Substitutions in a minibinder against a CdiI immunity protein

The target is a CdiI immunity protein domain-containing protein from Pseudomonadota.

Target sequence: MMVPNTPLVFKRMCQNFGPDLGEFVSSWEDLSLLALHNLEISEARSLAPFIEDLLSGRYSDEDLKEFWWTMPVTTVFDSGNEVRRLLQQIREALTQPPYAEKR

Starting binder sequence: MSRIARLVFSVIEDLEEAARAEDLESSEAAEIIIKALIRILRERLGNPGLPPRERAEDAVLYRLAIRVLQTAERQLARLRSQ

A model of the two together, with the target as the first chain:
């Protein structure tokens, strides 16, 4: 798999995925919101083009799983489908206030 | 301190800073996060398997998170009226 040029903000978001985050979060929606909790609004917005690229159809589930394993995470997903679902939920959060771009 | 407690206190700090800066968007983000934490705490407190020490801590955090949400809602109402 070709490694995408990953923004530093995406890696900083990934640092939220320590071993305890998955232990107390039971929904993809809540997990995605907590992933963004330490980012400034403008930083979170800057993730949208990269996440759209990851979800563009260019990457298989296996590609996304391998990509995720290169990130500064300690939460390991059993399948790339789970990575895809997480990215989809973050994309959804980024389309809603206050993260949605104005103007 | 538990991870949930750290997150609740982080929201408190973010909300206070957003208030001082009159920052509507940051206040909205803080409200979204505290709502997620309230949902998480409700689910944990509804689990009969939750260890008693964690239940006691989560109950305290839940009451605090509700007050933080109320503060966030008043702050948002004030900022939106400007």
């Amino acid at each position: 798999m070709m490694v995408p040029n990953t923004p530093l903000v995406f890696k900083r978001m990934c640092q939220n995925f320590g071993p305890d985050l998955g232990e107390f979060v039971s929904s993809w929606e809540d997990l995605s919101l907590l992933a963004l909790h330490n980012l400034e609004i403008s930083e979170a917005r800057s993730l949208a083009p990269f996440i759209e690229d990851l979800l563009s159809g260019r990457y298989s589930d296996e590609d996304l799983k391998e990509f995720w394993w290169t990130m500064p995470v300690t939460t390991v997903f059993d399948s790339g489908n789970e990575v895809r679902r997480l990215l989809q939920q973050i994309r959804e959060a980024l389309t809603q206030p206050p993260y949605a771009e104005k103007r | 301190m538990s991870r949930i407690a750290r997150l609740v206190f982080s929201v408190i700090e973010d909300l206070e800073e957003a208030a001082r800066a009159e920052d509507l968007e940051s206040s909205e983000a803080a409200e979204i996060i505290i709502k997620a934490l309230i949902r998480i705490l409700r689910e944990r407190l509804g689990n009969p398997g939750l260890p008693p020490r964690e239940r006691a801590e989560d109950a305290v955090l839940y009451r605090l998170a509700i007050r933080v949400l109320q503060t966030a809602e008043r702050q948002l109402a004030r900022l939106r009226s400007q």

All structures and outcomes here are computed, not measured, with each effect judged by comparing predicted interfaces.

Q: With the starting design as the reference, what does V8I do in the binder's first helix?

A: The variant is far less likely to bind, by the model, which cannot place it confidently. Val8 has no steady target contact, so the contacts do not explain why one extra carbon costs so much.

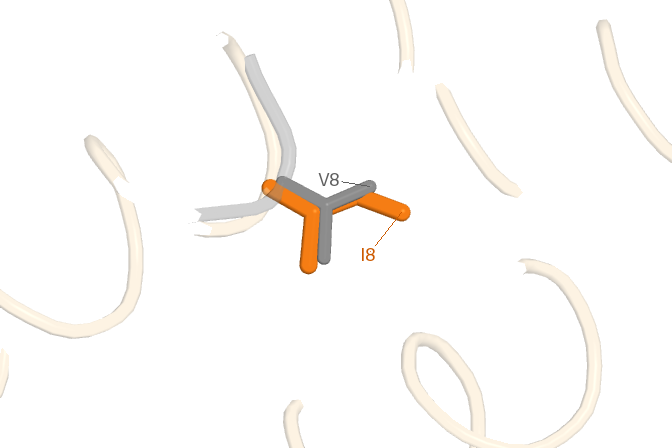
V8I, overlaid on the earlier pose, has no target residue near enough to draw; close-ups show old side chains gray, new ones orange and target residues blue. Dashes in these pictures mark polar contacts in a single prediction; a bond that most other predictions lack is treated as absent in the text.

Q: What follows from L24E, in the second helix?

A: Predicted binding is about the same, and the reference stays. Neither leucine nor glutamate touches the target steadily, which may be why the added charge matters little.

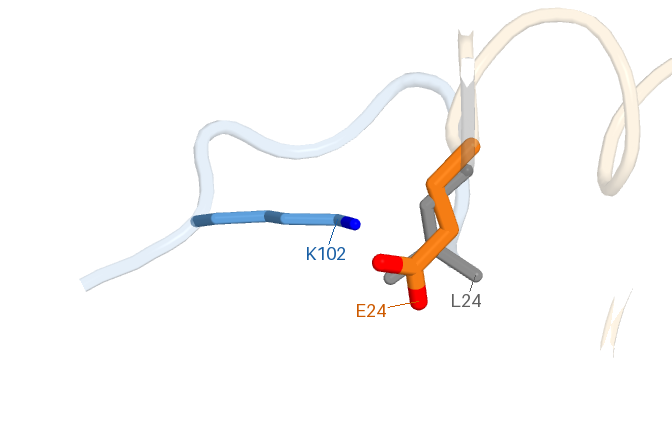
L24E is shown with the target's Lys102.

Q: How do E25L and E28N fare together?

A: Predicted binding is much weaker, with no reliable pose. In the reference, Glu25 forms a salt bridge with the target's Arg45, and Glu28 lies against its Pro98. Leucine cannot pair with a charge, a plausible cost, although either substitution could be responsible.

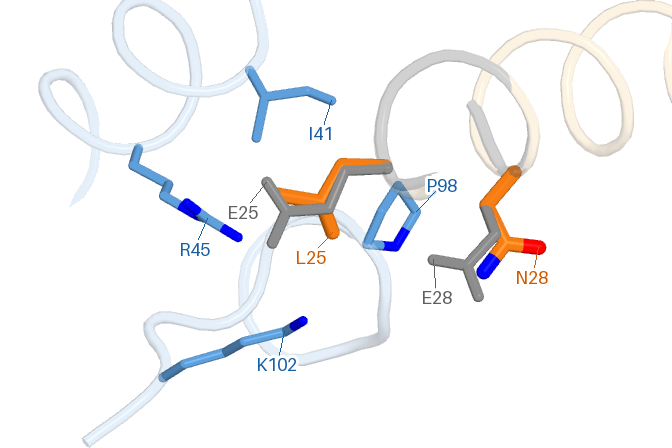
E25L and E28N are overlaid on the earlier pose beside target Ile41, Arg45 and Pro98.

Q: What happens with L7Y, in the first helix?

A: Predicted binding is stronger, and this becomes the reference. Leu7 touches the target's Phe24 and His37; the larger tyrosine keeps both and also reaches Leu21 and Leu34, probably covering more nonpolar surface. Elsewhere, binder Ile40 gains contact with target Val25 and Asp30, while binder Arg3 loses its hydrogen bond to the backbone of target Asn16.

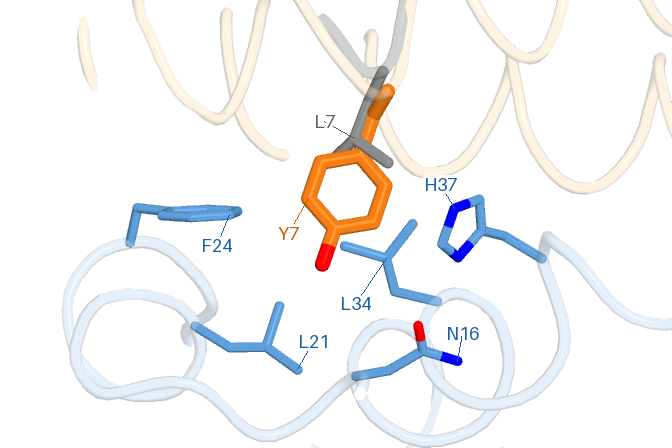
L7Y is shown among target Leu21, Phe24, Leu34 and His37.

Q: What do I4T and V11I do along the same helix?

A: The pair is more likely to bind, by the model, and both carry forward. Thr4 keeps isoleucine's contact with the target's Phe24, and Ile11 reaches its His37, which the shorter valine does not steadily do. Binder Val8 now meets Phe24 and binder Asp14 hydrogen-bonds to His37, while Tyr7 leaves target Phe24, Leu34 and His37. The helix seems to resettle, and neither substitution can be credited alone.

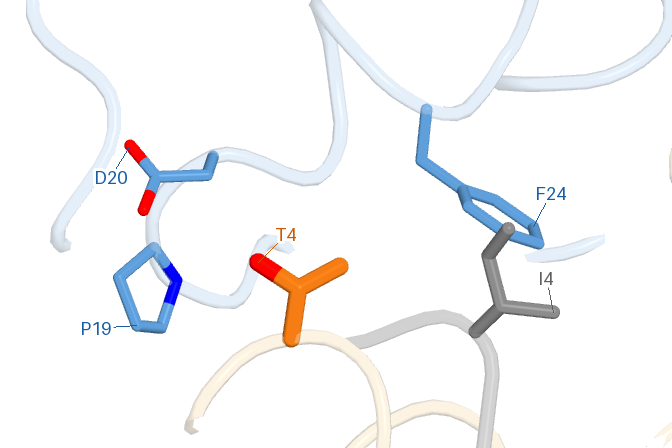
I4T is shown near target Pro19, Asp20 and Phe24, with the old binder overlaid on the new pose.

Q: What comes of I11N in the first helix with R39H in the second?

A: Predicted binding weakens sharply, and the pose becomes uncertain. Ile11 offers a nonpolar surface to the target's His37, and Arg39 forms a salt bridge with its Asp30. Polar asparagine and shorter, mostly neutral histidine are probably poor stand-ins, but their effects cannot be separated.

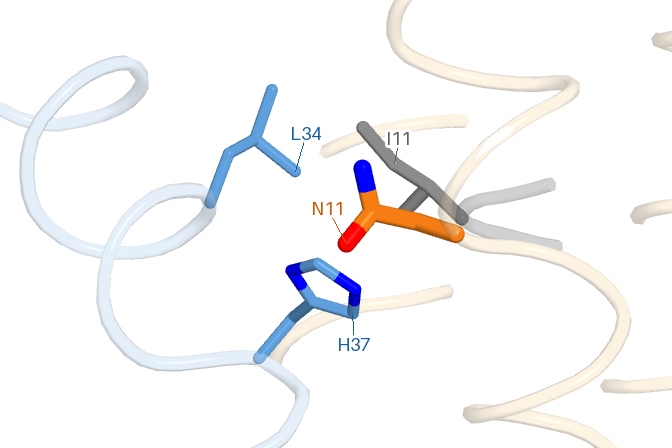
I11N is overlaid on the earlier pose near target Leu34 and His37.

Q: And L41W with R44S, in the second helix?

A: The model finds binding far less likely and settles on no trustworthy arrangement. Both Leu41 and Arg44 rest against the target's Phe24. Tryptophan may crowd that ring, serine may be too short to reach it, or both.

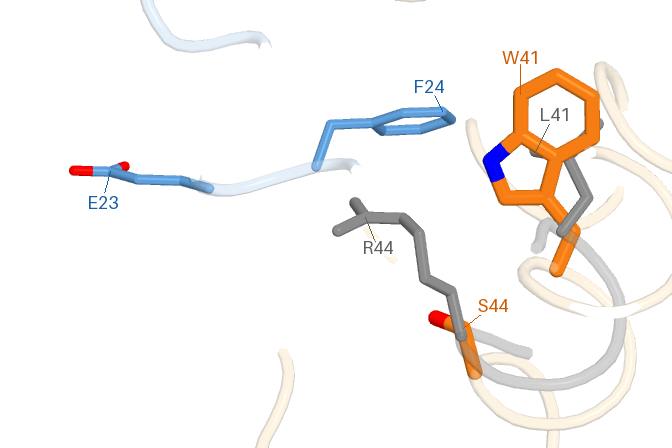
L41W and R44S are overlaid on the earlier pose beside target Glu23 and Phe24.

Q: Does A36V, in the second helix, make a difference?

A: Predicted binding is essentially unchanged, so alanine stays. Ala36 only grazes the target's Leu33, whereas valine sits against it. A fuller contact does not necessarily bring a gain.

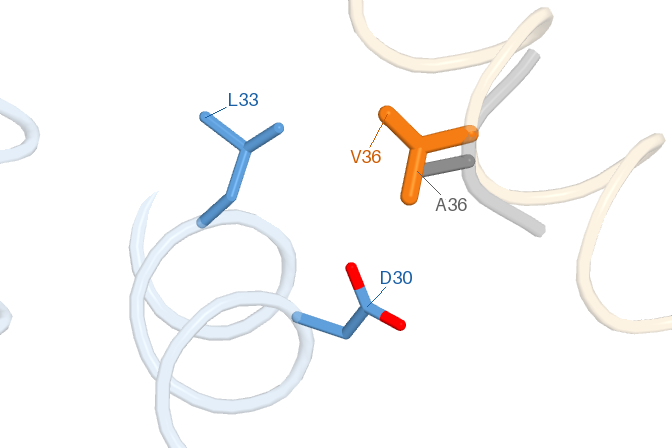
A36V is shown with target Asp30 and Leu33.

Q: How does the binder respond to Y7T with E25D?

A: Predicted binding is far weaker, and no pose is dependable. In the reference, Tyr7 hydrogen-bonds to the backbone of target Asn16 and touches Gly18 and Leu21, while Glu25 contacts target Ile41 and pairs with Arg45. Both replacements are shorter, and this step alone cannot say which matters.

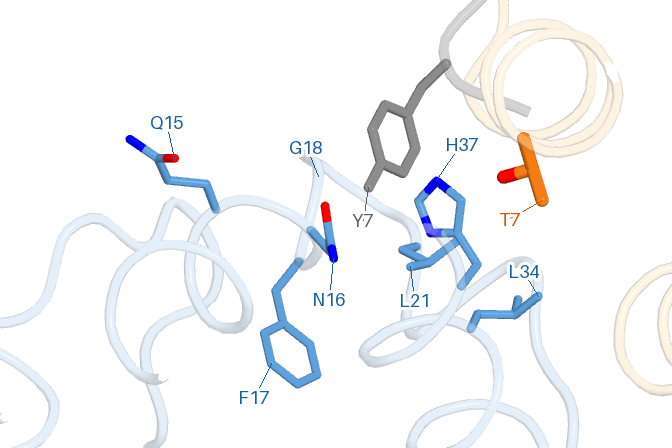
Y7T is overlaid on the earlier pose near target Asn16, Gly18 and Leu21.

Q: What about Y7T with L41F?

A: This pair strengthens predicted binding and becomes the reference. Thr7 gives up tyrosine's contacts and hydrogen-bonds to the target's Asp20, a natural partner for a hydroxyl. Phe41 meets target Phe24 as leucine did, now ring against ring. Binder Ile11 gains target Leu21, and binder Glu25 and Glu28 gain Pro98, while binder Ala29 and Ile32 lose Pro98 and Pro97, respectively.

Neither substitution is isolated. Still, threonine is evidently acceptable here, which casts suspicion on E25D in the previous step: aspartate keeps the charge but may lack the reach.

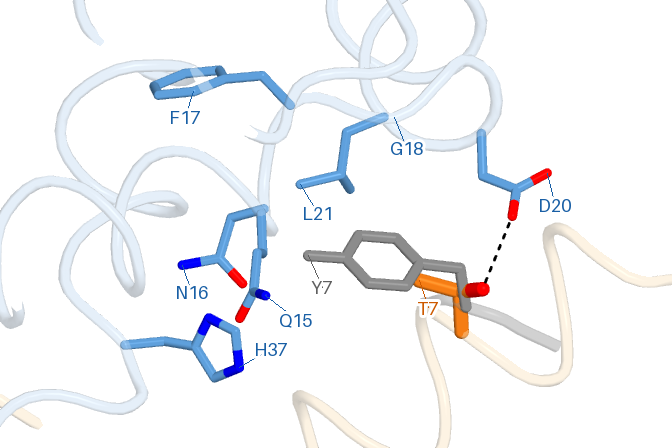
Y7T is shown with target Asn16, Gly18, Asp20 and Leu21.

Q: What does F41Y do on its own?

A: By the model, binding becomes much less likely, with no convincing pose. Phe41 lies against the target's Phe24, and tyrosine adds only a hydroxyl. That polar group may lack room or a hydrogen-bond partner in a spot that accepts leucine and phenylalanine.

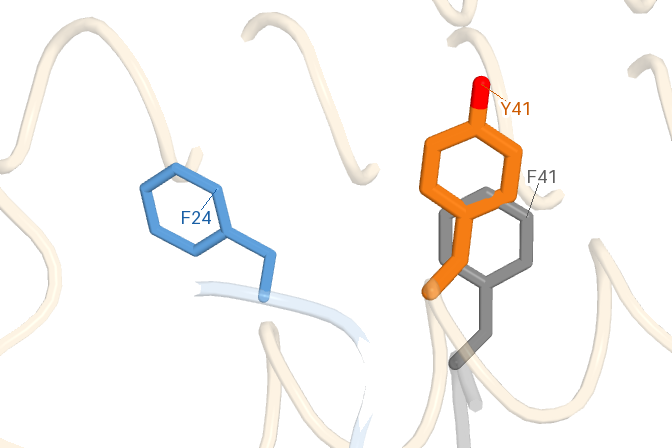
F41Y is shown beside the target's Phe24.

Q: How do R3L in the first helix and A29L in the second turn out?

A: Predicted binding drops steeply, and the model loses confidence in the placement. Arg3 forms a salt bridge with the target's Asp20, which leucine cannot do. Ala29 sits against target Tyr99, where a larger side chain may not fit. Either could account for the loss.

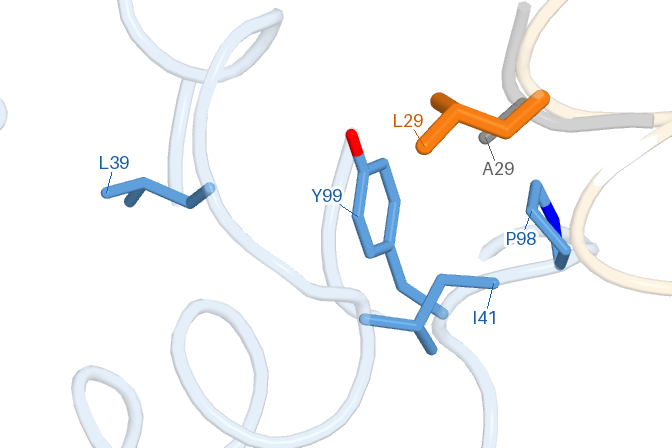
A29L is shown near target Ile41, Pro98 and Tyr99.

Q: What is the effect of V8I with E25A?

A: Much weaker binding is predicted, without a credible pose. Val8 now touches the target's Phe24, and Glu25 contacts its Ile41, Pro98 and Arg45. Alanine cannot keep the Arg45 salt bridge, but V8I was very costly by itself earlier, so the blame cannot go simply to E25A.

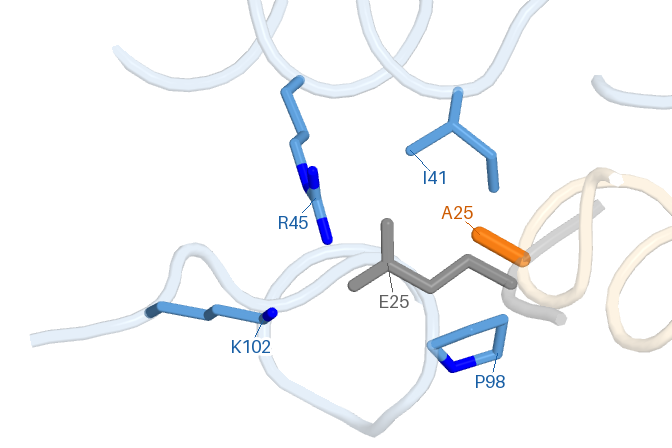
E25A is overlaid on the earlier pose near target Ile41, Arg45 and Pro98.

Q: What happens when I40K accompanies F41Y?

A: The variant is far less likely to bind, by the model, and its position is unresolved. Ile40 touches the target's Phe24, Val25 and Asp30, and Phe41 also meets Phe24. Lysine would put a charge on a largely nonpolar patch, but F41Y alone causes a large loss, so lysine's share is unknown.

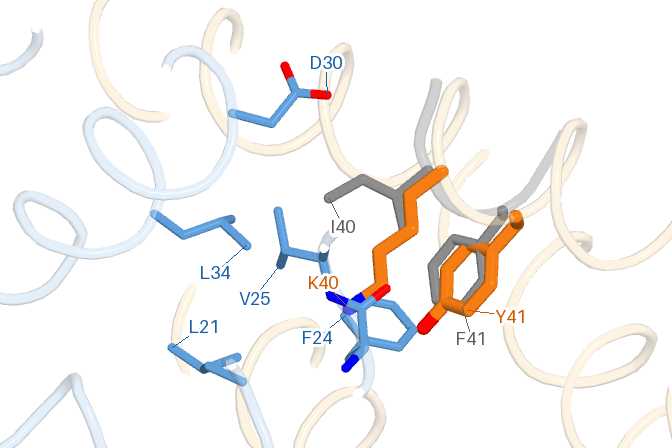
I40K and F41Y are overlaid on the earlier pose near target Phe24, Val25 and Asp30.

Q: Where do T4R and V8F, both in the first helix, lead?

A: Predicted binding holds about level, and the reference is kept. Arg4 still touches the target's Asp20 and Phe24 but lacks threonine's hydrogen bond to Asp20. Phe8 contacts target Leu21 instead of Phe24. Binder Ile11 loses Leu21, binder Asp14 loses its hydrogen bond to His37, and binder Arg3 loses its close packing against Asp20. Since phenylalanine is tolerated in this pair, size alone is unlikely to explain V8I.

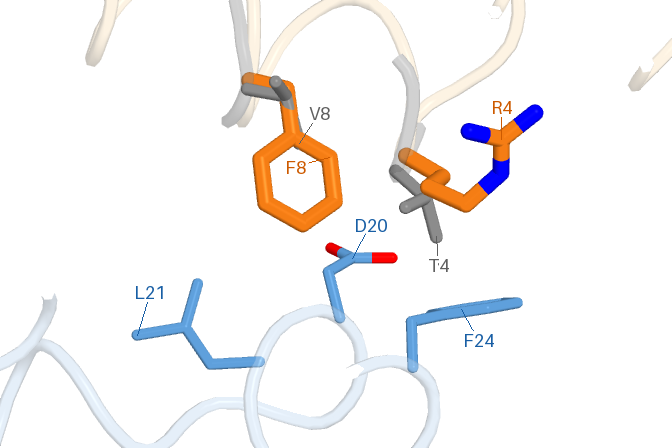
T4R and V8F are shown with target Asp20, Leu21 and Phe24.

Q: What of F41W with D58E, which lies in the third helix?

A: Predicted binding is much weaker, and no clear pose emerges. Asp58 only brushes the target's Phe24, while Phe41 sits against it. Both variants carrying Trp41 fare badly, suggesting that it is too bulky, though it is never tested alone.

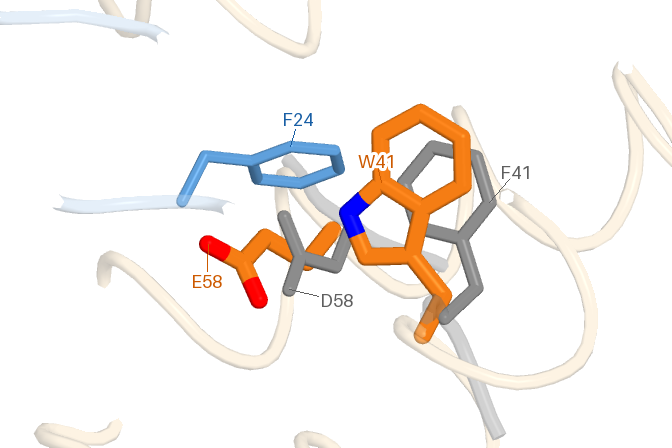
F41W and D58E are overlaid on the earlier pose beside target Phe24.

Q: How does E43S, in the second helix, play out?

A: There is no appreciable change in predicted binding, and glutamate stays. Glu43 hydrogen-bonds to the target's Ser26, whereas serine makes no steady contact. That bond appears to contribute little, perhaps because water can replace it.

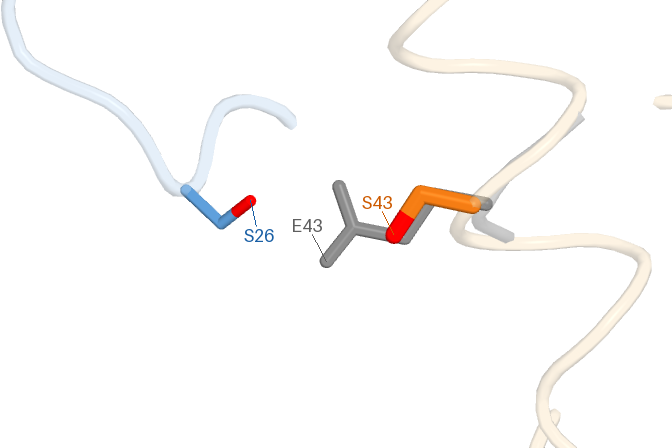
E43S is shown with the target's Ser26.

Q: What results from I32W with A36H, also in the second helix?

A: Predicted binding is weaker, so neither is kept. Trp32 retains isoleucine's contacts with the target's Leu33 and Pro98 and adds Tyr99; His36 keeps Leu33 but loses alanine's contact with Asp30. Binder Thr4 and Arg44 gain hydrogen bonds to target Glu23 and the Phe24 backbone, respectively. However, Thr4 leaves Phe24, binder Glu25 and Glu28 leave Pro98, and binder Glu43 comes close to the like-charged Asp30. Together, the larger side chains may shift the binder off its fit.

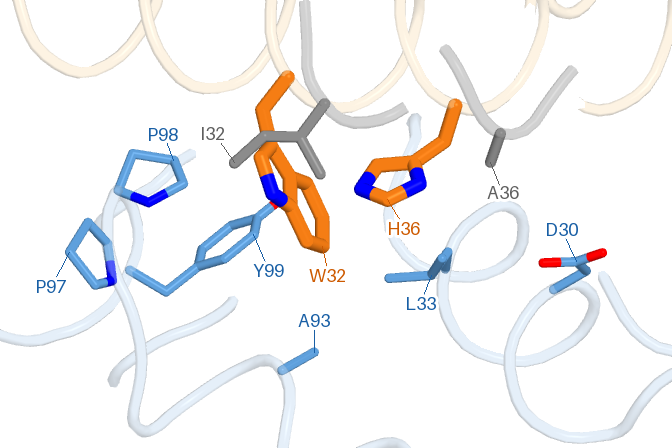
I32W and A36H are shown near target Asp30, Leu33, Pro98 and Tyr99.

The best design overall carries I4T, L7T, V11I and L41F. Its predicted binding is far stronger than the starting design's, and its modelled interface is confident.

Final binder sequence: MSRTARTVFSIIEDLEEAARAEDLESSEAAEIIIKALIRIFRERLGNPGLPPRERAEDAVLYRLAIRVLQTAERQLARLRSQ

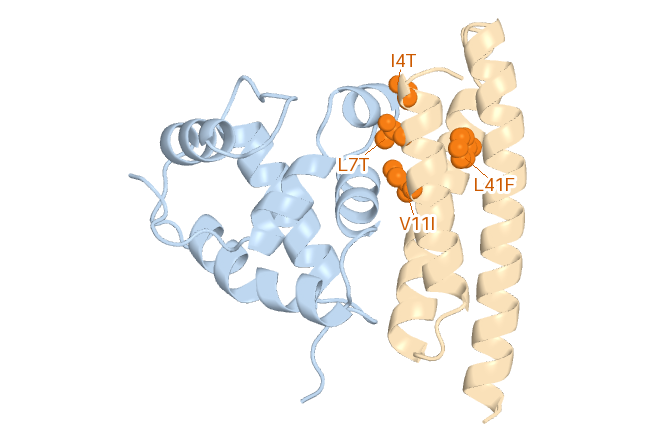
The final complex shows the target in pale blue and the binder in pale orange, with side chains that differ from the start as orange spheres.

The predictions favor a binder that surrounds the target's Phe24 with mostly nonpolar groups, here Val8, Leu37, Ile40 and Phe41, helped by Thr4 and Arg44. Binder Ile11, Ile32 and Ile33 extend that cover across target Leu21, Leu33, Leu34, His37 and Pro98.

Around this core, the favored design offers threonine hydroxyls at positions 4 and 7 to target Asp20, and binder Asp14 to His37. It keeps three salt bridges, from binder Arg3, Glu25 and Arg39 to target Asp20, Arg45 and Asp30, respectively. Every variant altering one of them is predicted to bind far more weakly, though always with a second substitution present. Binder positions 24 and 43 appear more forgiving.

The predictions argue most directly against isoleucine at binder position 8 and tyrosine at 41. With less certainty, they also disfavor tryptophan at 41, a shorter or uncharged residue at 25, and bulky residues at 32 and 36 together.